Side chain by side chain: a minibinder against a lipocalin-like domain

A proline, the middle one of three in a short stretch of loop, marks this binding site on a lipocalin-like domain protein from Rhodanobacteraceae. The site also takes in nearby strands and a leucine-rich helix near the N-terminus. The binder is a helical miniprotein of 70 residues. All structures and changes in binding described here are computed, not measured.

Target sequence: MKSAKTFLFALLTLLPIHAVTASEPDKMNTVAAIEGTWTLAFADVKHPDGTRTHDYGDAPKGRLQIDHAGHYSLFVLDNSRPRFAANDKKAGTPGEFRAATLGASAHFGTVDIDPVKGTLTFRIEGATYPNWEGATQVRSYVLSGDVLSYEVPPRPNGDIPMTGWKKLRVD

Starting binder sequence: MNKKDKIDKYATESDRDKFAKEYVEIMEKYAAAGKLVSNEFLKDMMDLIRKYFPFLNDDDVEAVYSYLFP

Predicted complex (target, then binder):
Amino acid sequence: MKSAKTFLFALLTLLPIHAVTASEPDKMNTVAAIEGTWTLAFADVKHPDGTRTHDYGDAPKGRLQIDHAGHYSLFVLDNSRPRFAANDKKAGTPGEFRAATLGASAHFGTVDIDPVKGTLTFRIEGATYPNWEGATQVRSYVLSGDVLSYEVPPRPNGDIPMTGWKKLRVD
Amino acid sequence: MNKKDKIDKYATESDRDKFAKEYVEIMEKYAAAGKLVSNEFLKDMMDLIRKYFPFLNDDDVEAVYSYLFP
């Protein structure tokens, strides 16, 4: 039997917040500023005491692709995930399955940018973590040169997840 | 009188709409101030969740917040 928290999360998908969480219509808000192919520079957490830890390891891999219409695909991978010793995707150890799952995040959908508010809004269509499907994720962003970075609103424990992307030259 | 019961049911659905509107107001207030990453935002959003979900304990209120801001 699923827990009461599982039932609560299923019920929360009925909230109409996705229908009303929208950026203002085009006021210099164009996806052109973030269009392109981006490689992950960091995926970290800033803690309330000011220290910073690496959620996806010291040298994570990742790709963010954004097209001219704001369709995006995002991948973040902990580069330290062990290979499956049996070389068979169905035959991992519990630790191998856990590391492959927890050390990987991918989702796709649409993204909007609001440079007046300094926000990115991801509307998630599909995700490796199924609890994110249909969710809207708002991030406070900075675009500085060829680096796009953003922060998550604080978790209840005060942690602030942060992600940074460096633009690939695709000329 | 079943009319009142039907109105009370529709008022519950209106509370979902009111939550969504207040959610957007908090988002816009803190976004305009550049304070989406702040303890004040966390507190106001948690208070909003408690206002509309008063039957939740603190762990479940945190779970709702974490669903909204994963």

Each design adds a mutation to the running best, which at first is the starting binder. F19L alters binder Phe19, in helix 2, which rests against target Leu15 and Ile17. Modeling suggests that, upon F19L, the binder loses much of its affinity for the target. No reliable bound arrangement emerges, but leucine may be too small to cover these hydrophobic side chains as the ring does.

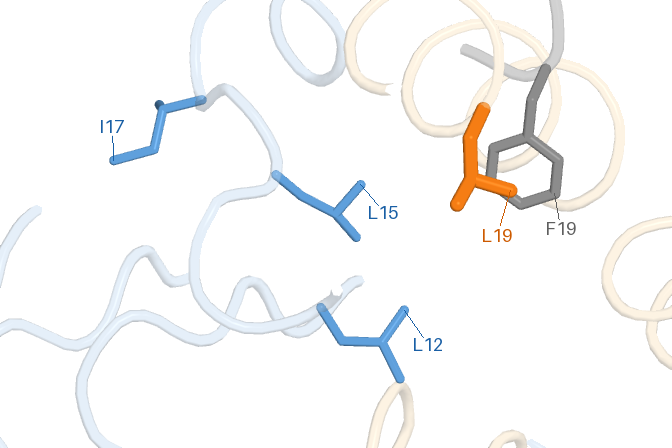
F19L beside target Leu12, Leu15 and Ile17, with the old side chain in gray, the new one in orange and target residues in blue. Dashes in these pictures mark polar contacts in a single prediction; the description keeps to bonds found in a majority of the models.

V37L lengthens binder Val37, a loop residue touching target Pro154 and Ile160. Looking at V37L, the predicted binding verdict is unfavorable. The complex cannot be modeled with confidence. Both side chains are hydrophobic, so the difference probably lies in size and branching.

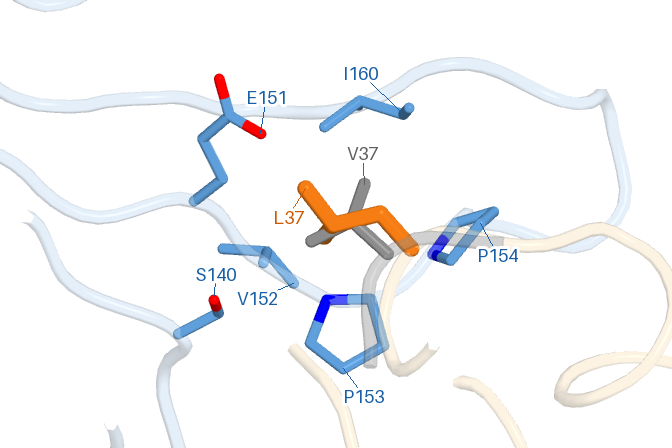
V37L near target Glu151, Pro154 and Ile160.

F53V removes the ring of binder Phe53, which reaches from a loop to target Leu12. The F53V form of the binder is predicted to grip the target about as tightly as before. Val53 makes no lasting contact, while binder Tyr23 picks up target Leu15, which may offset the loss. The starting binder remains the running best.

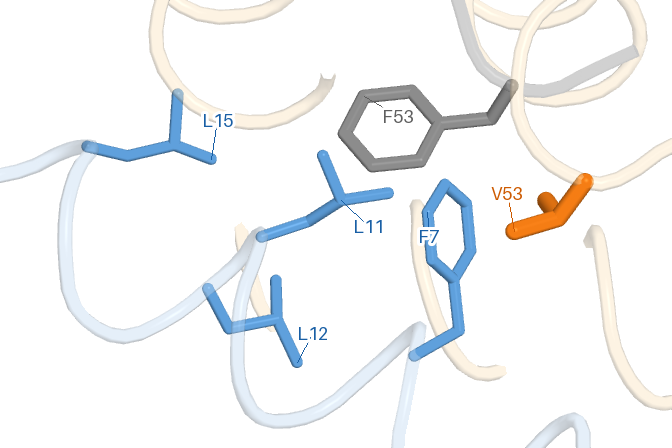
F53V with target Phe7, Leu11, Leu12 and Leu15.

V37E puts an acidic side chain where binder Val37 meets target Pro154 and Ile160. Predicted binding after V37E deteriorates sharply. The binder's placement becomes uncertain, and a likely cause is the cost of stripping water from a charge beside nonpolar residues.

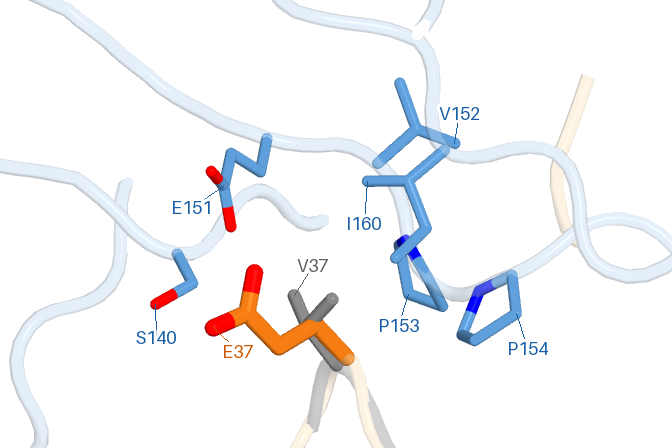
V37E laid onto the earlier design's pose, near target Glu151, Pro154 and Ile160.

V37G deletes the same binder side chain from its place against target Pro154 and Ile160. Modeling suggests that, upon V37G, the binder loses a great deal of affinity. There is no trustworthy structure to inspect, but glycine presumably gives up the hydrophobic contact and loosens the loop.

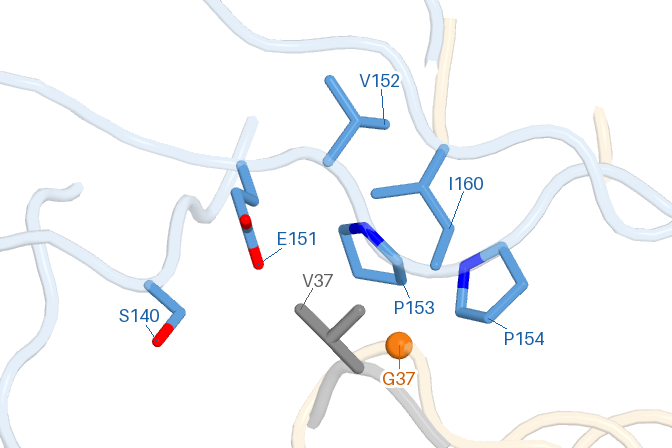
V37G laid onto the earlier design's pose, with target Pro153, Pro154 and Ile160.

V37Q offers target Pro154 and Ile160 a neutral amide in place of binder Val37. For V37Q, the computed verdict is unfavorable, though less so than for glutamate, and the binding mode is again unresolved. Together, these substitutions suggest a need for a compact hydrophobic residue: extra length is costly, and a negative charge or a missing side chain costs more.

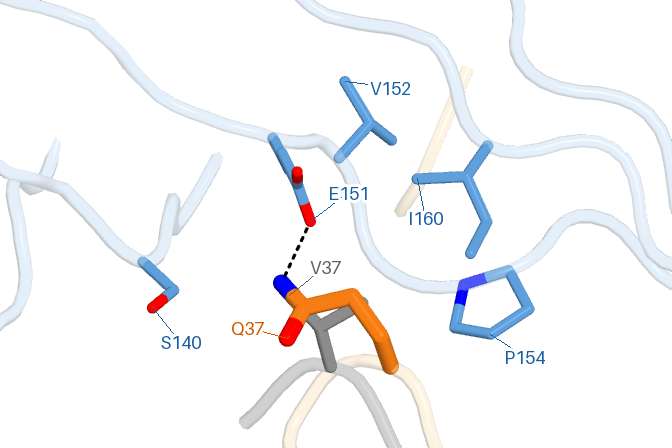
V37Q beside target Ser140, Glu151, Pro154 and Ile160.

K4F replaces binder Lys4, in helix 1, which has no persistent contact with the target. The K4F form is predicted to grip the target far more tightly, and it becomes the running best. Phe4 lies against target Ala4, Lys5 and Leu8, and the binder shifts position. Binder Ile7 now touches target Ala4, while binder Asp8 meets target Ser3 and hydrogen-bonds to the backbone of target Ala4. In exchange, binder Ala20, Met27 and Ala31 release target Pro16, Val138 and Lys117, respectively. The ring probably anchors helix 1 on the target's largely nonpolar N-terminal helix in a way that charged lysine does not.

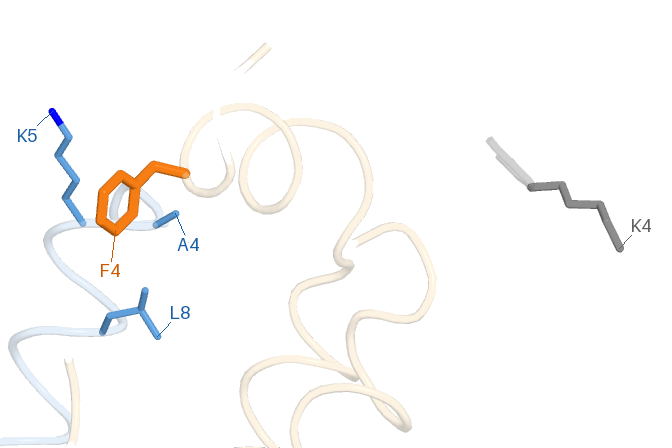
K4F with target Ala4, Lys5 and Leu8, the old binder laid onto the new pose.

With K4F carried forward, P70H changes the binder's C-terminal Pro70, which touches target Trp132 and Gln137 and makes a backbone hydrogen bond to target Arg139. Modeled binding after P70H deteriorates. His70 keeps all of these interactions, so the contacts do not explain the result. Proline's rigidity may help to order the end of the chain.

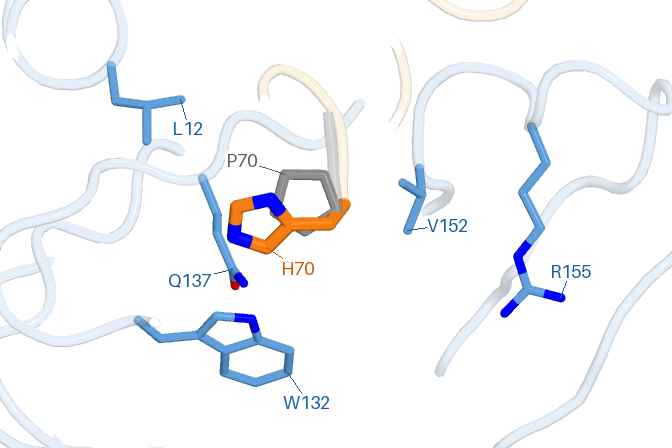
P70H near target Trp132, Gln137 and Arg155.

Y65L alters binder Tyr65, in helix 4, which lies along target Pro154, Arg155 and Pro156 and hydrogen-bonds to the backbone of that Pro154. Modeling suggests that, upon Y65L, affinity falls steeply. No dependable complex is obtained. Leucine lacks both the hydroxyl and the flat ring that stacks well on prolines, and either loss could matter.

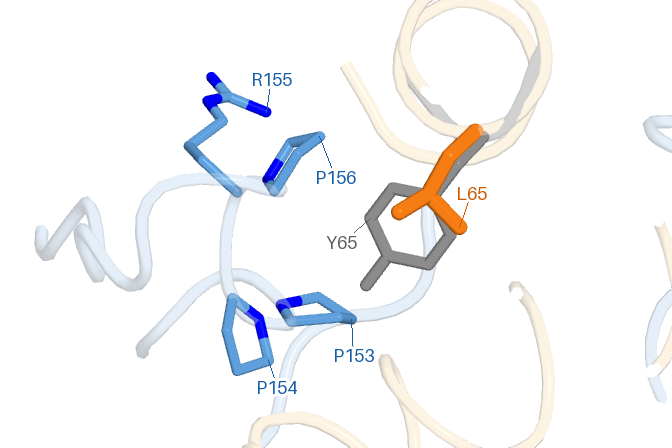
Y65L laid onto the earlier design's pose, beside target Pro153, Pro154, Arg155 and Pro156.

Y65I swaps binder Tyr65 for a beta-branched side chain at the same stretch of target loop, Pro154 to Pro156. Looking at Y65I, the predicted verdict is strongly unfavorable. The binder again finds no well-defined position. Two aliphatic replacements faring alike suggest that hydrophobicity alone is not enough here.

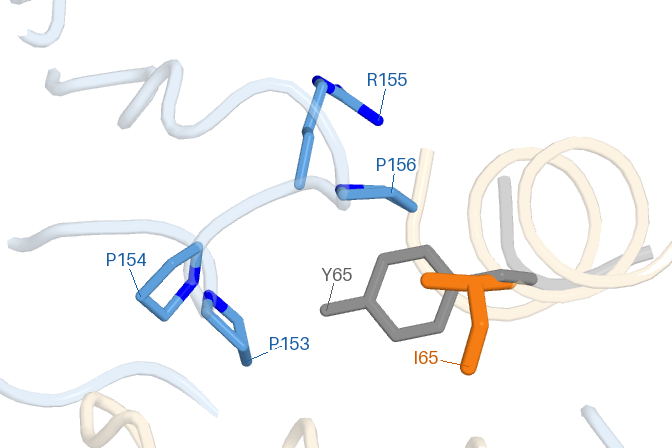
Y65I with target Pro153, Pro154, Arg155 and Pro156.

F69I changes binder Phe69, in the C-terminal loop, which contacts target Pro153 and forms a backbone hydrogen bond to target Arg155. The F69I form is expected to grip the target more tightly, making K4F/F69I the running best. Ile69 keeps both interactions, and the differences appear elsewhere. Binder Leu36 gains target Val138, binder Leu42 gains target Pro154, and binder Leu68 trades target Leu12 for Leu8. Binder Asp8 and Pro70 lose touch with target Ser3 and Trp132, respectively. The smaller side chain may let the surrounding surfaces settle together more closely.

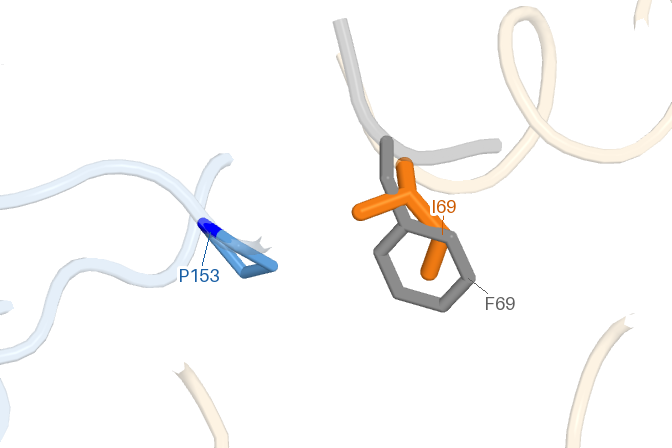
F69I next to target Pro153.

E62W places a large ring at binder Glu62, a helix 4 residue resting on target Pro156. Computed binding after E62W deteriorates greatly. Trp62 retains target Pro156 and adds target Asn157, so the contacts alone do not account for the drop. The lost charge or the added bulk may be responsible: touching more of the target need not help.

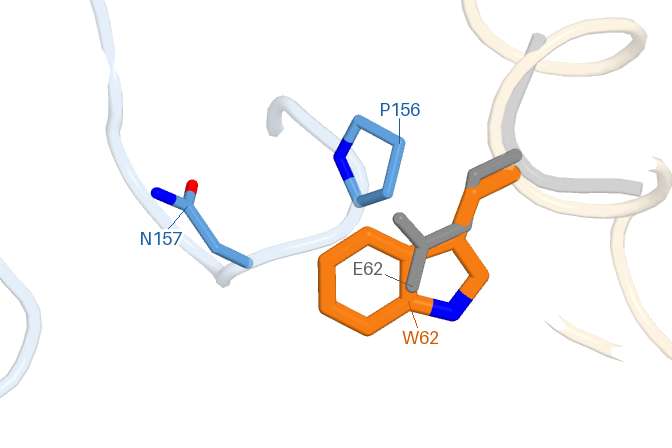
E62W beside target Pro156 and Asn157.

F53Y adds a hydroxyl to binder Phe53, which in the running best only grazes target Phe7. Modeling suggests that, upon F53Y, the binder roughly retains its affinity, and the mutation is not kept. Tyr53 has no stable partner on the target. Binder Phe19 exchanges target Phe7 for Leu8, binder Ala20 gains target Leu11 as binder Leu68 loses it, and binder Tyr67 hydrogen-bonds to the backbone of target Lys5. With valine also neutral earlier, binder position 53 appears to contribute little.

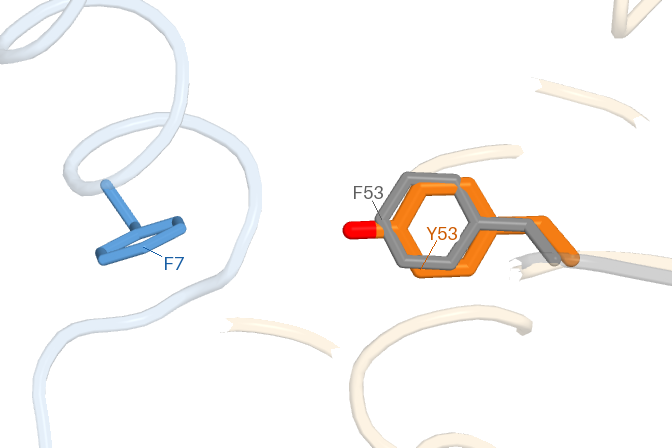
F53Y near target Phe7.

Y67F removes the hydroxyl from binder Tyr67, which extends from helix 4 onto target Leu8, Phe9 and Leu12. For Y67F, the predicted binding verdict is neutral, so tyrosine stays. Phe67 holds target Leu8 and Phe9 but not Leu12, and binder Ala20 gains target Leu11. The hydroxyl seems dispensable on this nonpolar patch.

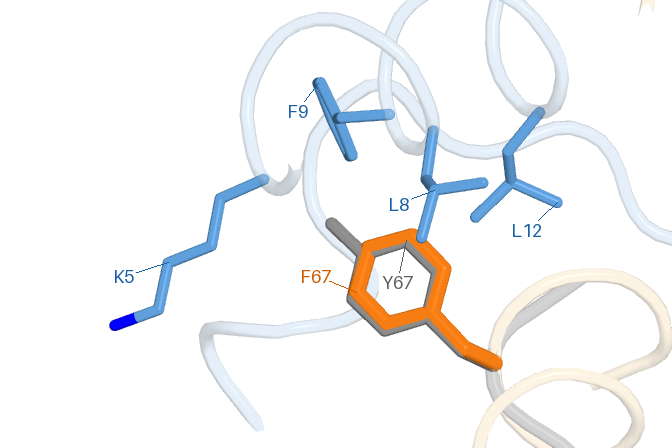
Y67F with target Lys5, Leu8, Phe9 and Leu12.

Y67V takes the whole ring of binder Tyr67 away from target Leu8, Phe9 and Leu12. The Y67V form is predicted to grip the target less tightly. Val67 merely brushes target Leu8 and Leu12, although binder Ala20 and Val64 gain target Leu11 and Leu8, respectively. Comparison with phenylalanine suggests that the ring's reach and area are what count.

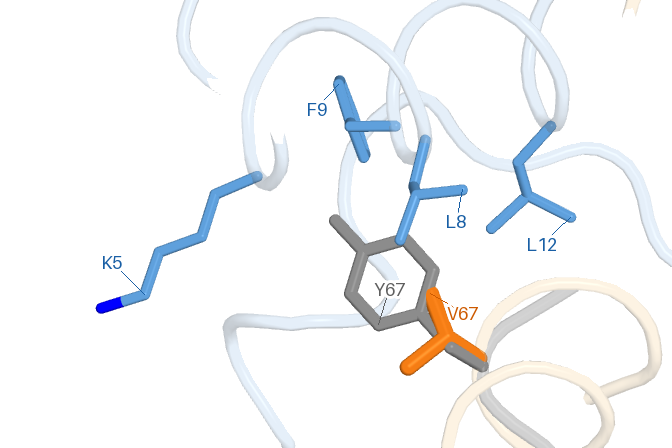
Y67V beside target Lys5, Leu8, Phe9 and Leu12.

E28P replaces binder Glu28, in helix 2, which makes only glancing contact with target Pro16 and His18. Predicted binding after E28P deteriorates severely. Pro28 still skims target Pro16, and so small a change in contacts is unlikely to be the cause. More probably proline, which cannot donate a backbone hydrogen bond, distorts the helix.

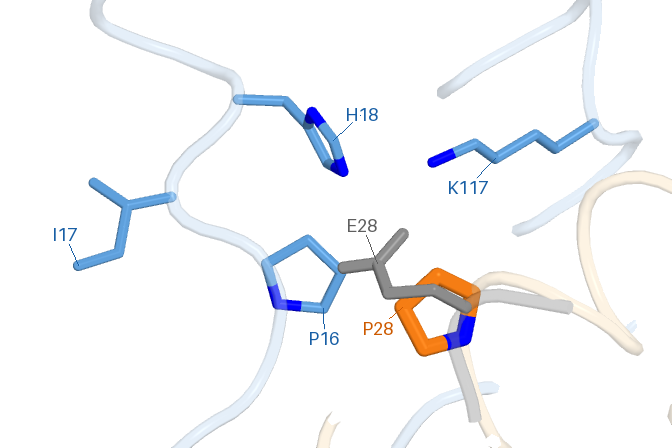
E28P near target Pro16, Ile17, His18 and Lys117.

The best design overall is K4F/F69I. It is predicted to bind far better than the starting binder, and its interface is modeled with confidence.

Final binder sequence: MNKFDKIDKYATESDRDKFAKEYVEIMEKYAAAGKLVSNEFLKDMMDLIRKYFPFLNDDDVEAVYSYLIP

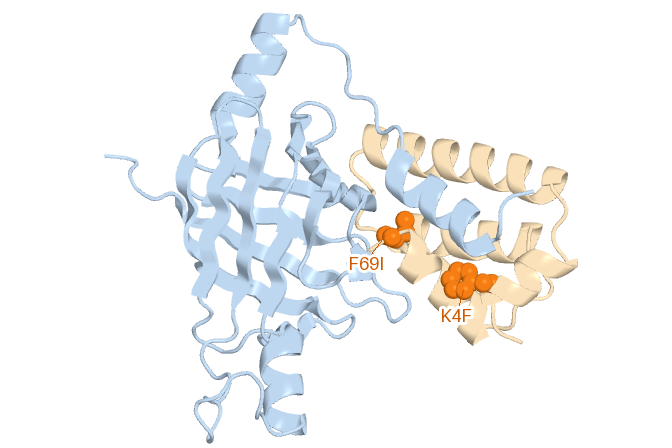
The whole final complex, with the target in pale blue, the binder in pale orange and the side chains changed by K4F/F69I as orange spheres.

The predictions favor a binder that covers two largely hydrophobic areas of this target. On the target's N-terminal helix, they favor aromatic binder residues: phenylalanine at position 4 against target Ala4, Lys5 and Leu8, phenylalanine at 19 against target Phe7 and Leu11, and tyrosine or phenylalanine at 67 against target Leu8 and Phe9. Around the target's proline-rich loop, they favor binder Tyr65, with its ring and its hydrogen bond to the target backbone, along with a compact valine at binder position 37, isoleucine over phenylalanine at 69, glutamate over tryptophan at 62 and proline over histidine at 70.

Binder position 53 tolerates both substitutions tried. The binder changes to avoid, as modeled, are aliphatic replacements for the rings at 19, 65 and 67, a longer, acidic or absent side chain at 37, and proline at 28 within helix 2.